# Editing a minibinder against thiamine biosynthesis protein ThiS

Target, bacterial ThiS: MELMTIVANGQPWHVPRESTIADFLGQLALTPGRVVAMLDGVIVPRERFAETRLREGCRLELVTMVGGG

Starting binder: MRWATRRERREFLRVLRQYPRLQREFERDREEVIRIYGFPPNPSADDRATAFELAYRKYRREVDRILRRQGLGRGR

The two are predicted to dock like this:
């Protein structure tokens, strides 16, 4: 299994090559319906998380909605 | 997934006011988040905060560079 490095929310992560945004959310145990995402400055709709592949060195910003605790 | 603090947001917006093109780009991206994620025409306060935070993260690095060049950054 080959790994690559991405920058997610300003932190480096080692993830399998060919990982999608959906794969990464699963790794973090985040519910996709509560997440908004931007990949390299491009806003990604939730329905495209499963088809949107991450690349070496990409910048991913994920914001989860938090209902006060 | 740490969100920007009130102080960080205030400092960020202060820098944007000095750079109108950057301010317009930030506002456009924030509005685009609202549009893409299907918020109703009157998004909730939580929806607006989410859109702000996502757009803020896109421009944070450039704003930090500006602050550093102006000598305003802390703990360089």
């Amino acid at each position: 299994m080959e790994l690559m490095t991405i920058v997610a929310n300003g932190q480096p992560w080692h993830v399998p090559r060919e990982s999608t945004i959906a794969d990464f959310l699963g790794q973090l145990a985040l519910t996709p319906g509560r997440v908004v995402a931007m990949l390299d400055g491009v806003i990604v709709p939730r329905e495209r998380f499963a088809e949107t592949r991450l690349r070496e060195g990409c910048r991913l910003e994920l914001v989860t909605m938090v209902g006060g605790g | 997934m740490r969100w920007a603090t009130r102080r960080e947001r205030r400092e960020f917006l202060r820098v944007l006011r000095q750079y109108p093109r950057l301010q317009r780009e930030f506002e456009r991206d924030r509005e685009e988040v609202i549009r893409i994620y299907g918020f109703p025409p009157n998004p909730s306060a939580d929806d607006r905060a989410t859109a702000f935070e996502l757009a803020y993260r896109k421009y944070r690095r450039e704003v930090d560079r500006i602050l550093r060049r102006q000598g305003l950054g802390r703990g360089r």

All structures and outcomes described here are a structural model's predictions, plausible but never measured.

## Step 1: T50F and L54W

Introduced into the starting binder, T to F at position 50 and L to W at position 54 were a large predicted setback for binding. In the binder's third helix, T50 had rested against target V36, V63 and M65, and L54 against target V36, A37, M38, E61 and V63. The variant could not be placed reliably, perhaps because the rings overfilled this largely hydrophobic patch. The starting binder remained the working design.

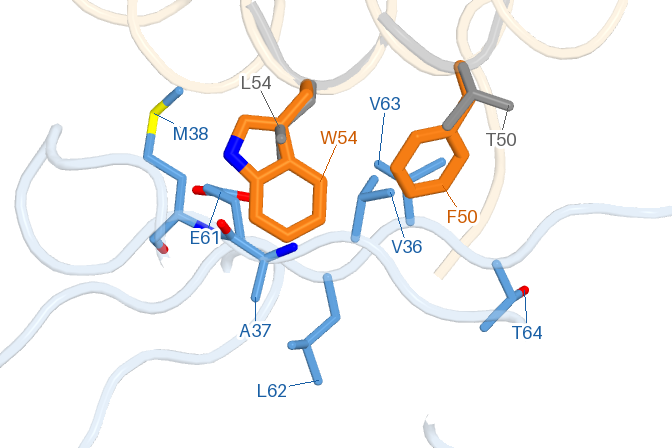
Binder edits T50F and L54W, laid onto the earlier pose near target V36, M38 and V63, with old side chains gray, new ones orange and target residues blue. Here and below, any dashes link polar atoms that lie close in one sampled model; the discussion ignores those that don't recur across predictions.

## Step 2: L54V and R57G

The model suggested that L to V at position 54 with R to G at position 57 left affinity far lower than before. The shorter V54 no longer reached target A37 or E61. Binder R57, a helical turn away, had lain against target E61 and V63 and hydrogen-bonded to N9 and the L62 backbone, whereas glycine only grazed E61. Both edits were dropped.

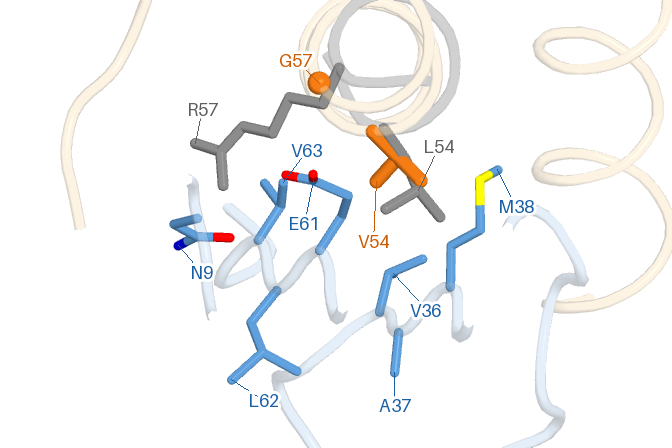
Binder edits L54V and R57G beside target N9, A37, E61 and L62.

## Step 3: L22I and R57G

With L to I at position 22 and R to G at position 57 present, the binder's hold was expected to loosen. Position 22, in the second helix, made no lasting target contact with either side chain, so the lost arginine hydrogen bonds were the likelier cause. The milder decline hinted that V54 had added to the damage in step 2. Neither edit was kept.

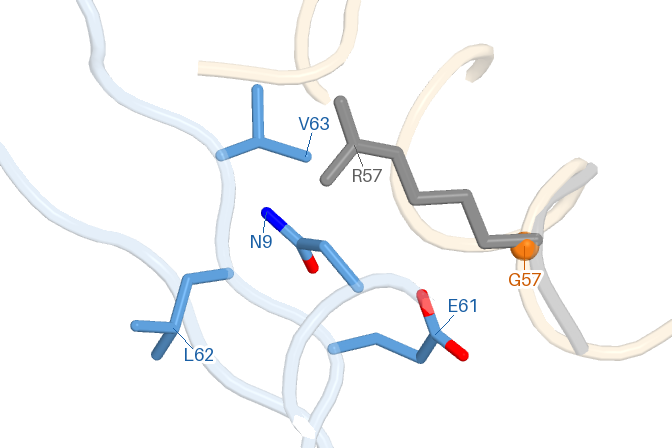
Binder edit R57G beside target N9, E61, L62 and V63.

## Step 4: M1L and E53V

The variant with M to L at position 1 and E to V at position 53 was set against the working design, and its predicted binding was far inferior. Binder V53 still met target V63. In the N-terminal loop, however, L1 lost methionine's contacts with target N9 and L62, and binder W3 came off target V63. Release of this loop may explain the result, and the pair was discarded.

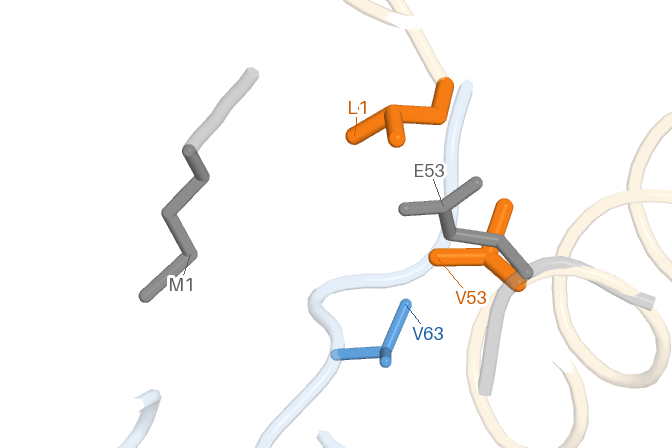
Binder edits M1L and E53V near target V63, with the old binder laid onto the new pose.

## Step 5: V33L and Y37F

It seemed that V to L at position 33 and Y to F at position 37, placed in the working design, were strongly unfavorable to modelled binding. Both second-helix residues had touched target I43. Binder Y37 had also contacted target V36, P45 and R46 and hydrogen-bonded to the backbone of A37 and V44. No dependable complex emerged, possibly because phenylalanine lacks the hydroxyl, though leucine's bulk could also have mattered. Both edits were dropped.

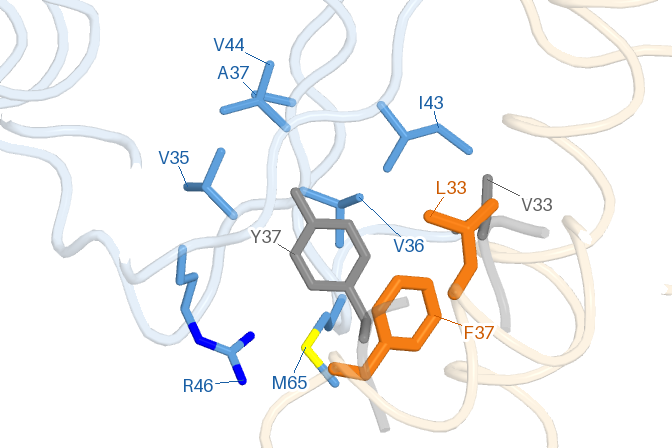
Binder edits V33L and Y37F beside target A37, I43 and V44.

## Step 6: E53V and R57V

Introduced together, E to V at position 53 and R to V at position 57 were a major setback for computed binding. Both original residues had leaned on target V63, and the variant's placement was uncertain. Valine cannot supply arginine's side-chain hydrogen bonds, and its branching may have strained the third helix. The working design stood.

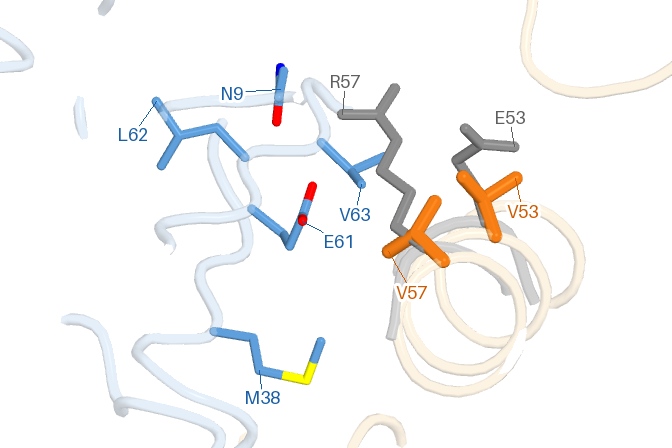
Binder edits E53V and R57V beside target N9, L62 and V63.

## Step 7: E32D and R61P

The model suggested that E to D at position 32 with R to P at position 61 left affinity about where it was. The shorter D32 largely withdrew from target I43, and P61 gave up arginine's contact with target R59. Relief of repulsion between those arginines may have offset lost packing and proline's cost to a helix. The edits were not adopted.

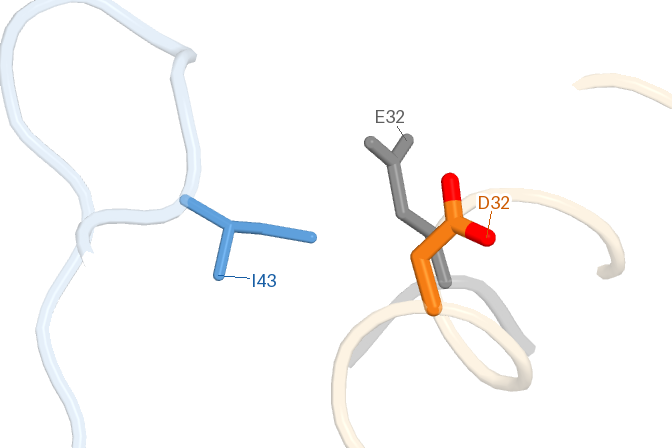
Binder edit E32D beside target I43.

## Step 8: E32Q and Y37Q

Given E to Q at position 32 and Y to Q at position 37, the binder's hold was predicted to loosen sharply. Binder Q32 stayed against target I43. Binder Q37 touched target V36 and formed hydrogen bonds with V44 and R46, but lost tyrosine's packing against I43 and P45 and its bond to A37. Polar contacts apparently could not replace the ring, and neither edit was kept.

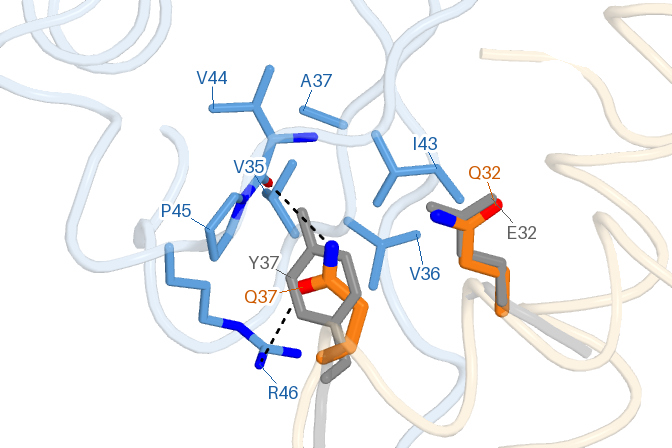
Binder edits E32Q and Y37Q beside target V36, I43, V44 and R46.

## Step 9: W3Y and R57G

Set against the working design, the variant with W to Y at position 3 and R to G at position 57 showed inferior predicted binding. Binder Y3 retained the contact with target V63 and added a hydrogen bond to the T64 backbone. Any benefit was probably outweighed by losing the bonds from binder R57 to target N9 and L62. The pair was dropped.

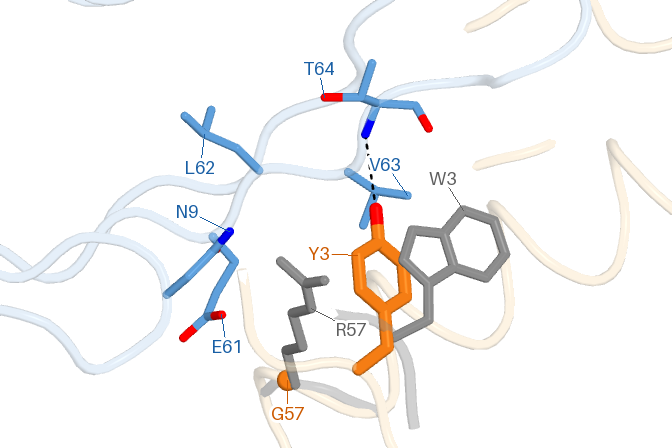
Binder edits W3Y and R57G beside target N9, L62, V63 and T64.

## Step 10: Y37M and T50S

In the working design, Y to M at position 37 and T to S at position 50 seemed highly unfavorable to computed binding. The model found no convincing arrangement on the target. Methionine lacks tyrosine's ring and hydroxyl, and serine lacks threonine's methyl, so both may have weakened the fit around target V36. Neither was retained.

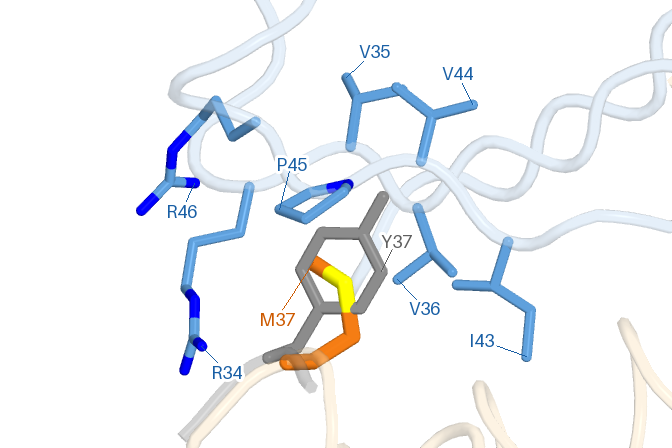
Binder edit Y37M beside target V36, I43, V44 and P45.

## Step 11: K58F and R61K

Introduced into this binder, K to F at position 58 and R to K at position 61 were a large predicted setback. Binder K58, in the third helix, had touched target M38 and G41 and hydrogen-bonded to the G41 backbone, which a phenyl ring cannot do. Since position 61 kept its charge, F58 was the likelier cause, though the complex was too uncertain to tell. Both edits were discarded.

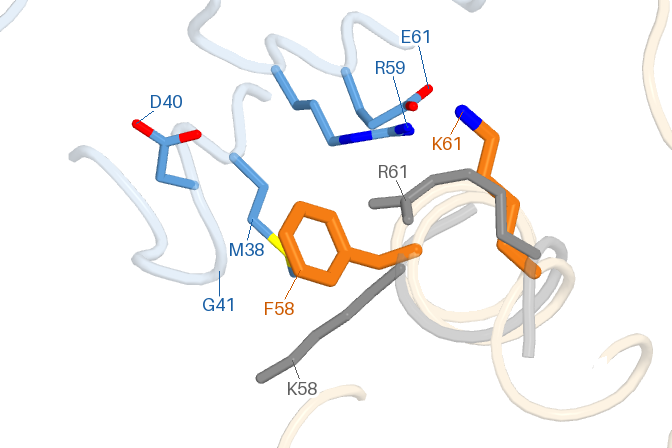
Binder edits K58F and R61K beside target M38, G41 and R59.

## Step 12: D29Q and R57M

The model suggested that D to Q at position 29 with R to M at position 57 lowered affinity. In the second helix, Q29 reached target M38 and I43, where aspartate had only brushed I43. Binder M57 kept contact with target E61 alone, implying that length without arginine's polar tip was insufficient. The working design was unchanged.

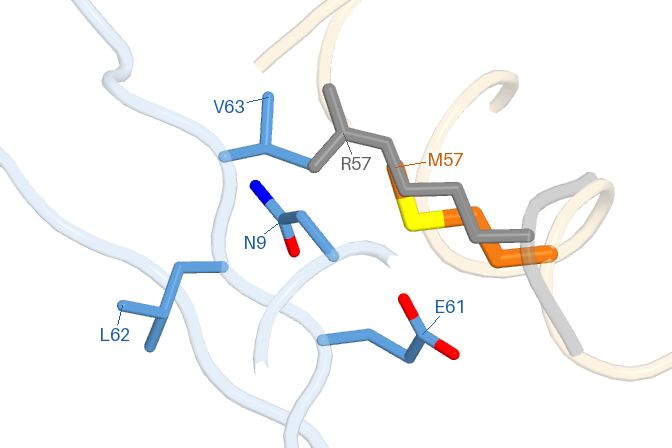
Binder edit R57M beside target N9, E61, L62 and V63.

## Step 13: E11L and D47Q

Provided E to L at position 11 and D to Q at position 47 were present, the binder's hold was expected to tighten. The contacts did not explain this: position 11, in the first helix, stayed off the interface, and position 47, in the third, still only skimmed target M65. The new residues may have stabilized their helices. Both entered the working design.

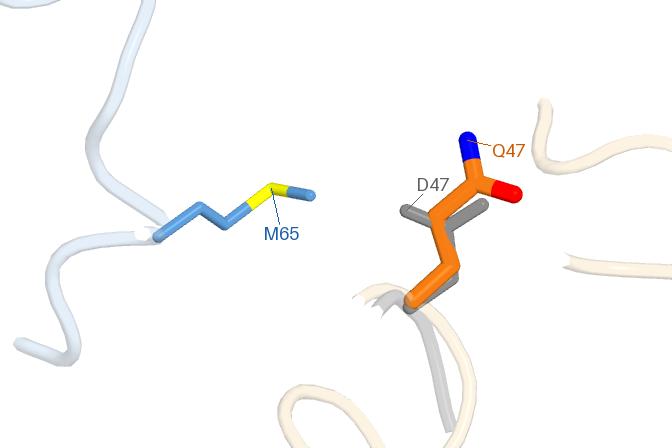
Binder edit D47Q beside target M65.

## Step 14: Q23E and G75L

The variant with Q to E at position 23 and G to L at position 75 was compared with the updated working design, and its predicted binding was superior. Neither site, in the second helix and the C-terminal loop respectively, held a stable target contact before or after. Binder M1 gained contact with target T64, suggesting an indirect effect. Both edits were carried forward.

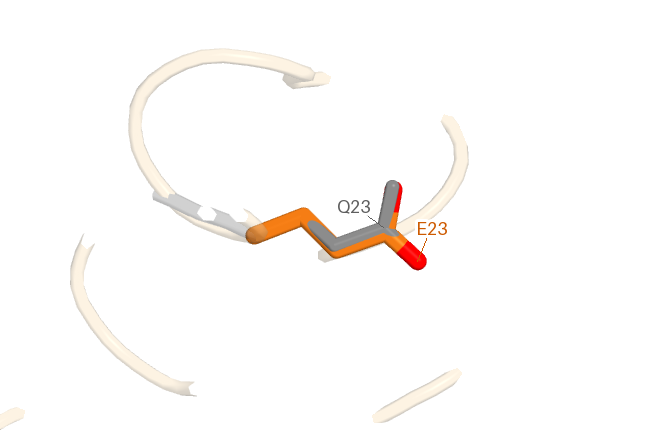
Binder edit Q23E, with no target residue near enough to draw.

## Step 15: E32K and Q47A

It seemed that E to K at position 32 and Q to A at position 47 were unfavorable to modelled binding. Binder K32 still met target I43, and binder A47 remained at the fringe of target M65. Elsewhere, binder M1 lost target L62, V63 and T64, a possible cause with no clear link to either edit. The working design kept E32 and Q47.

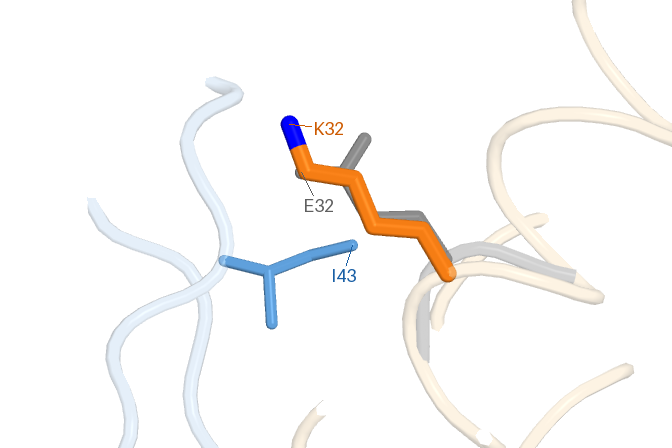
Binder edit E32K beside target I43.

## Step 16: W3Y and I34M

Introduced into the working design, W to Y at position 3 and I to M at position 34 were a predicted improvement for binding. As in step 9, Y3 preserved aromatic packing against target V63 and gained a hydrogen bond to the T64 backbone. That bond was a plausible source of the gain, although binder M34, off the interface in the second helix, could have helped indirectly. Both were kept.

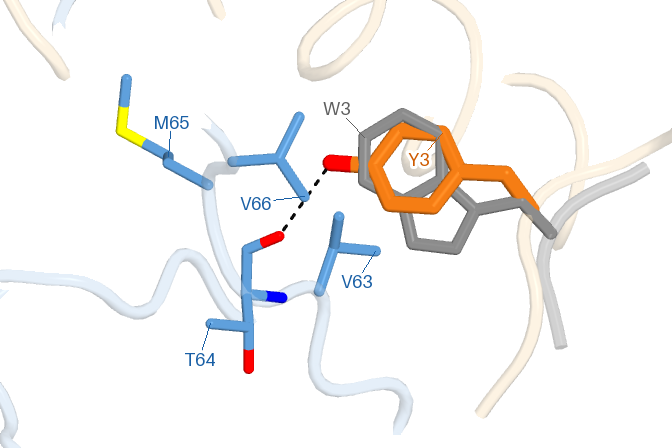
Binder edit W3Y beside target V63, T64, M65 and V66.

## Step 17: L54I and R57T

The model suggested that L to I at position 54 with R to T at position 57 left affinity much lower. Binder I54 traded target A37 for I43, while binder E32 lost I43. Threonine still touched target E61 but forfeited the salt bridge that R57 by now made there, along with its hydrogen bonds to target N9 and L62. These polar losses probably contributed, and the pair was dropped.

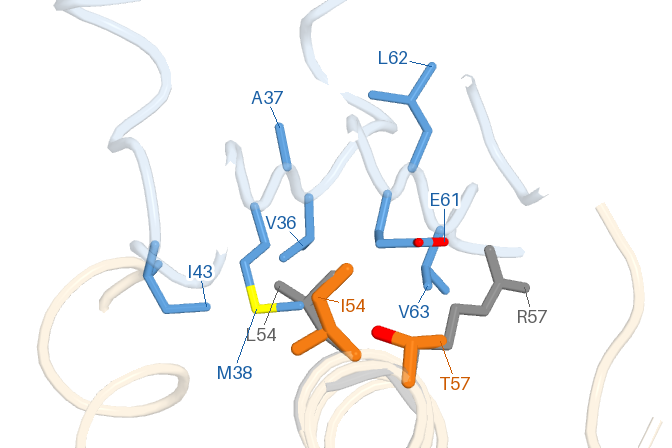
Binder edits L54I and R57T beside target N9, A37, I43 and E61.

## Step 18: I36V and L54F

With I to V at position 36 and L to F at position 54 in place, the binder's hold was predicted to loosen greatly. The valine kept isoleucine's contacts with target I43 and P45, while F54 exchanged target E61 for I43. Binder R57 and K58 lost their packing against target E61 and G41 respectively, suggesting that the ring displaced its neighbours. Neither edit was kept.

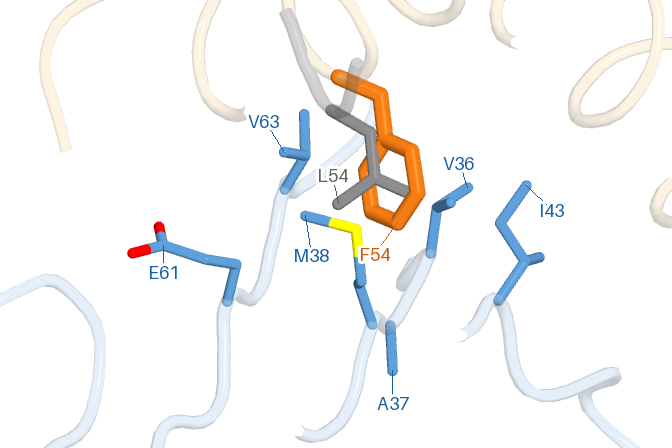
Binder edit L54F beside target M38, I43, E61 and V63.

## Step 19: Y37R and L54A

Set against the working design, the variant with Y to R at position 37 and L to A at position 54 was far inferior in computed binding. It had no trustworthy position on the target. Both original side chains had met target V36, so adding a charge and leaving a cavity probably disrupted the same hydrophobic patch. The edits were discarded.

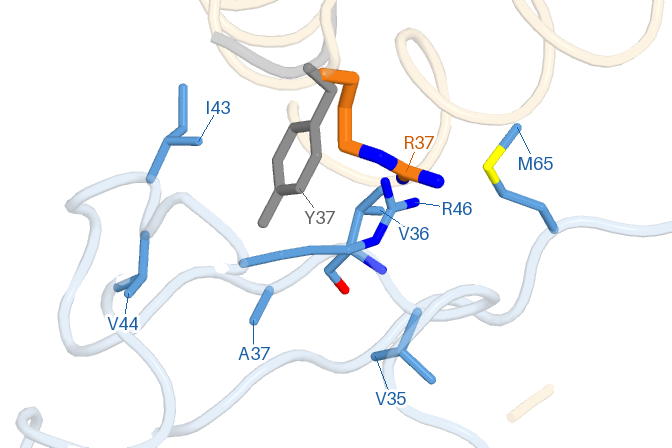
Binder edit Y37R, laid onto the earlier pose near target V36, I43 and R46.

## The final design

The best design overall came from step 16: MRYATRRERRLFLRVLRQYPRLEREFERDREEVMRIYGFPPNPSADQRATAFELAYRKYRREVDRILRRQGLGRLR

It carried Y3, L11, E23, M34, Q47 and L75, and was predicted to bind far better than the starting binder. Its confidently modelled interface also placed binder F39 against target M65, and binder D46 against target V66 with a hydrogen bond to the G69 backbone.

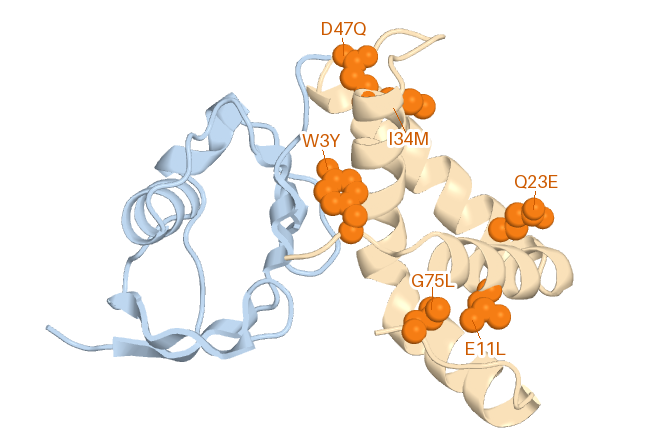
The final complex, with the target pale blue, the binder pale orange and side chains that differ from the start as orange spheres.

## What ThiS wants from a binder

The predictions favored close packing over target V36, M38, I43 and V63, secured by hydrogen bonds to the target's backbone. Binder Y37, L54 and R57 appeared to carry the interface, since every variant altering one fared worse, although edits always came in pairs. Position 37 suited a ring with a hydroxyl, position 54 the size and shape of leucine, and position 57 a long, positive hydrogen-bond donor reaching target N9, E61 and L62.

With less evidence, the predictions also favored binder T50, K58 beside target G41, and an N-terminal loop anchored by M1 and Y3. They disfavored variants that put bulky aromatics at positions 50, 54 or 58, shrank or reshaped L54, replaced Y37 or R57, or released that loop. The predicted gains came from edits at the rim or away from the interface that left the central residues intact.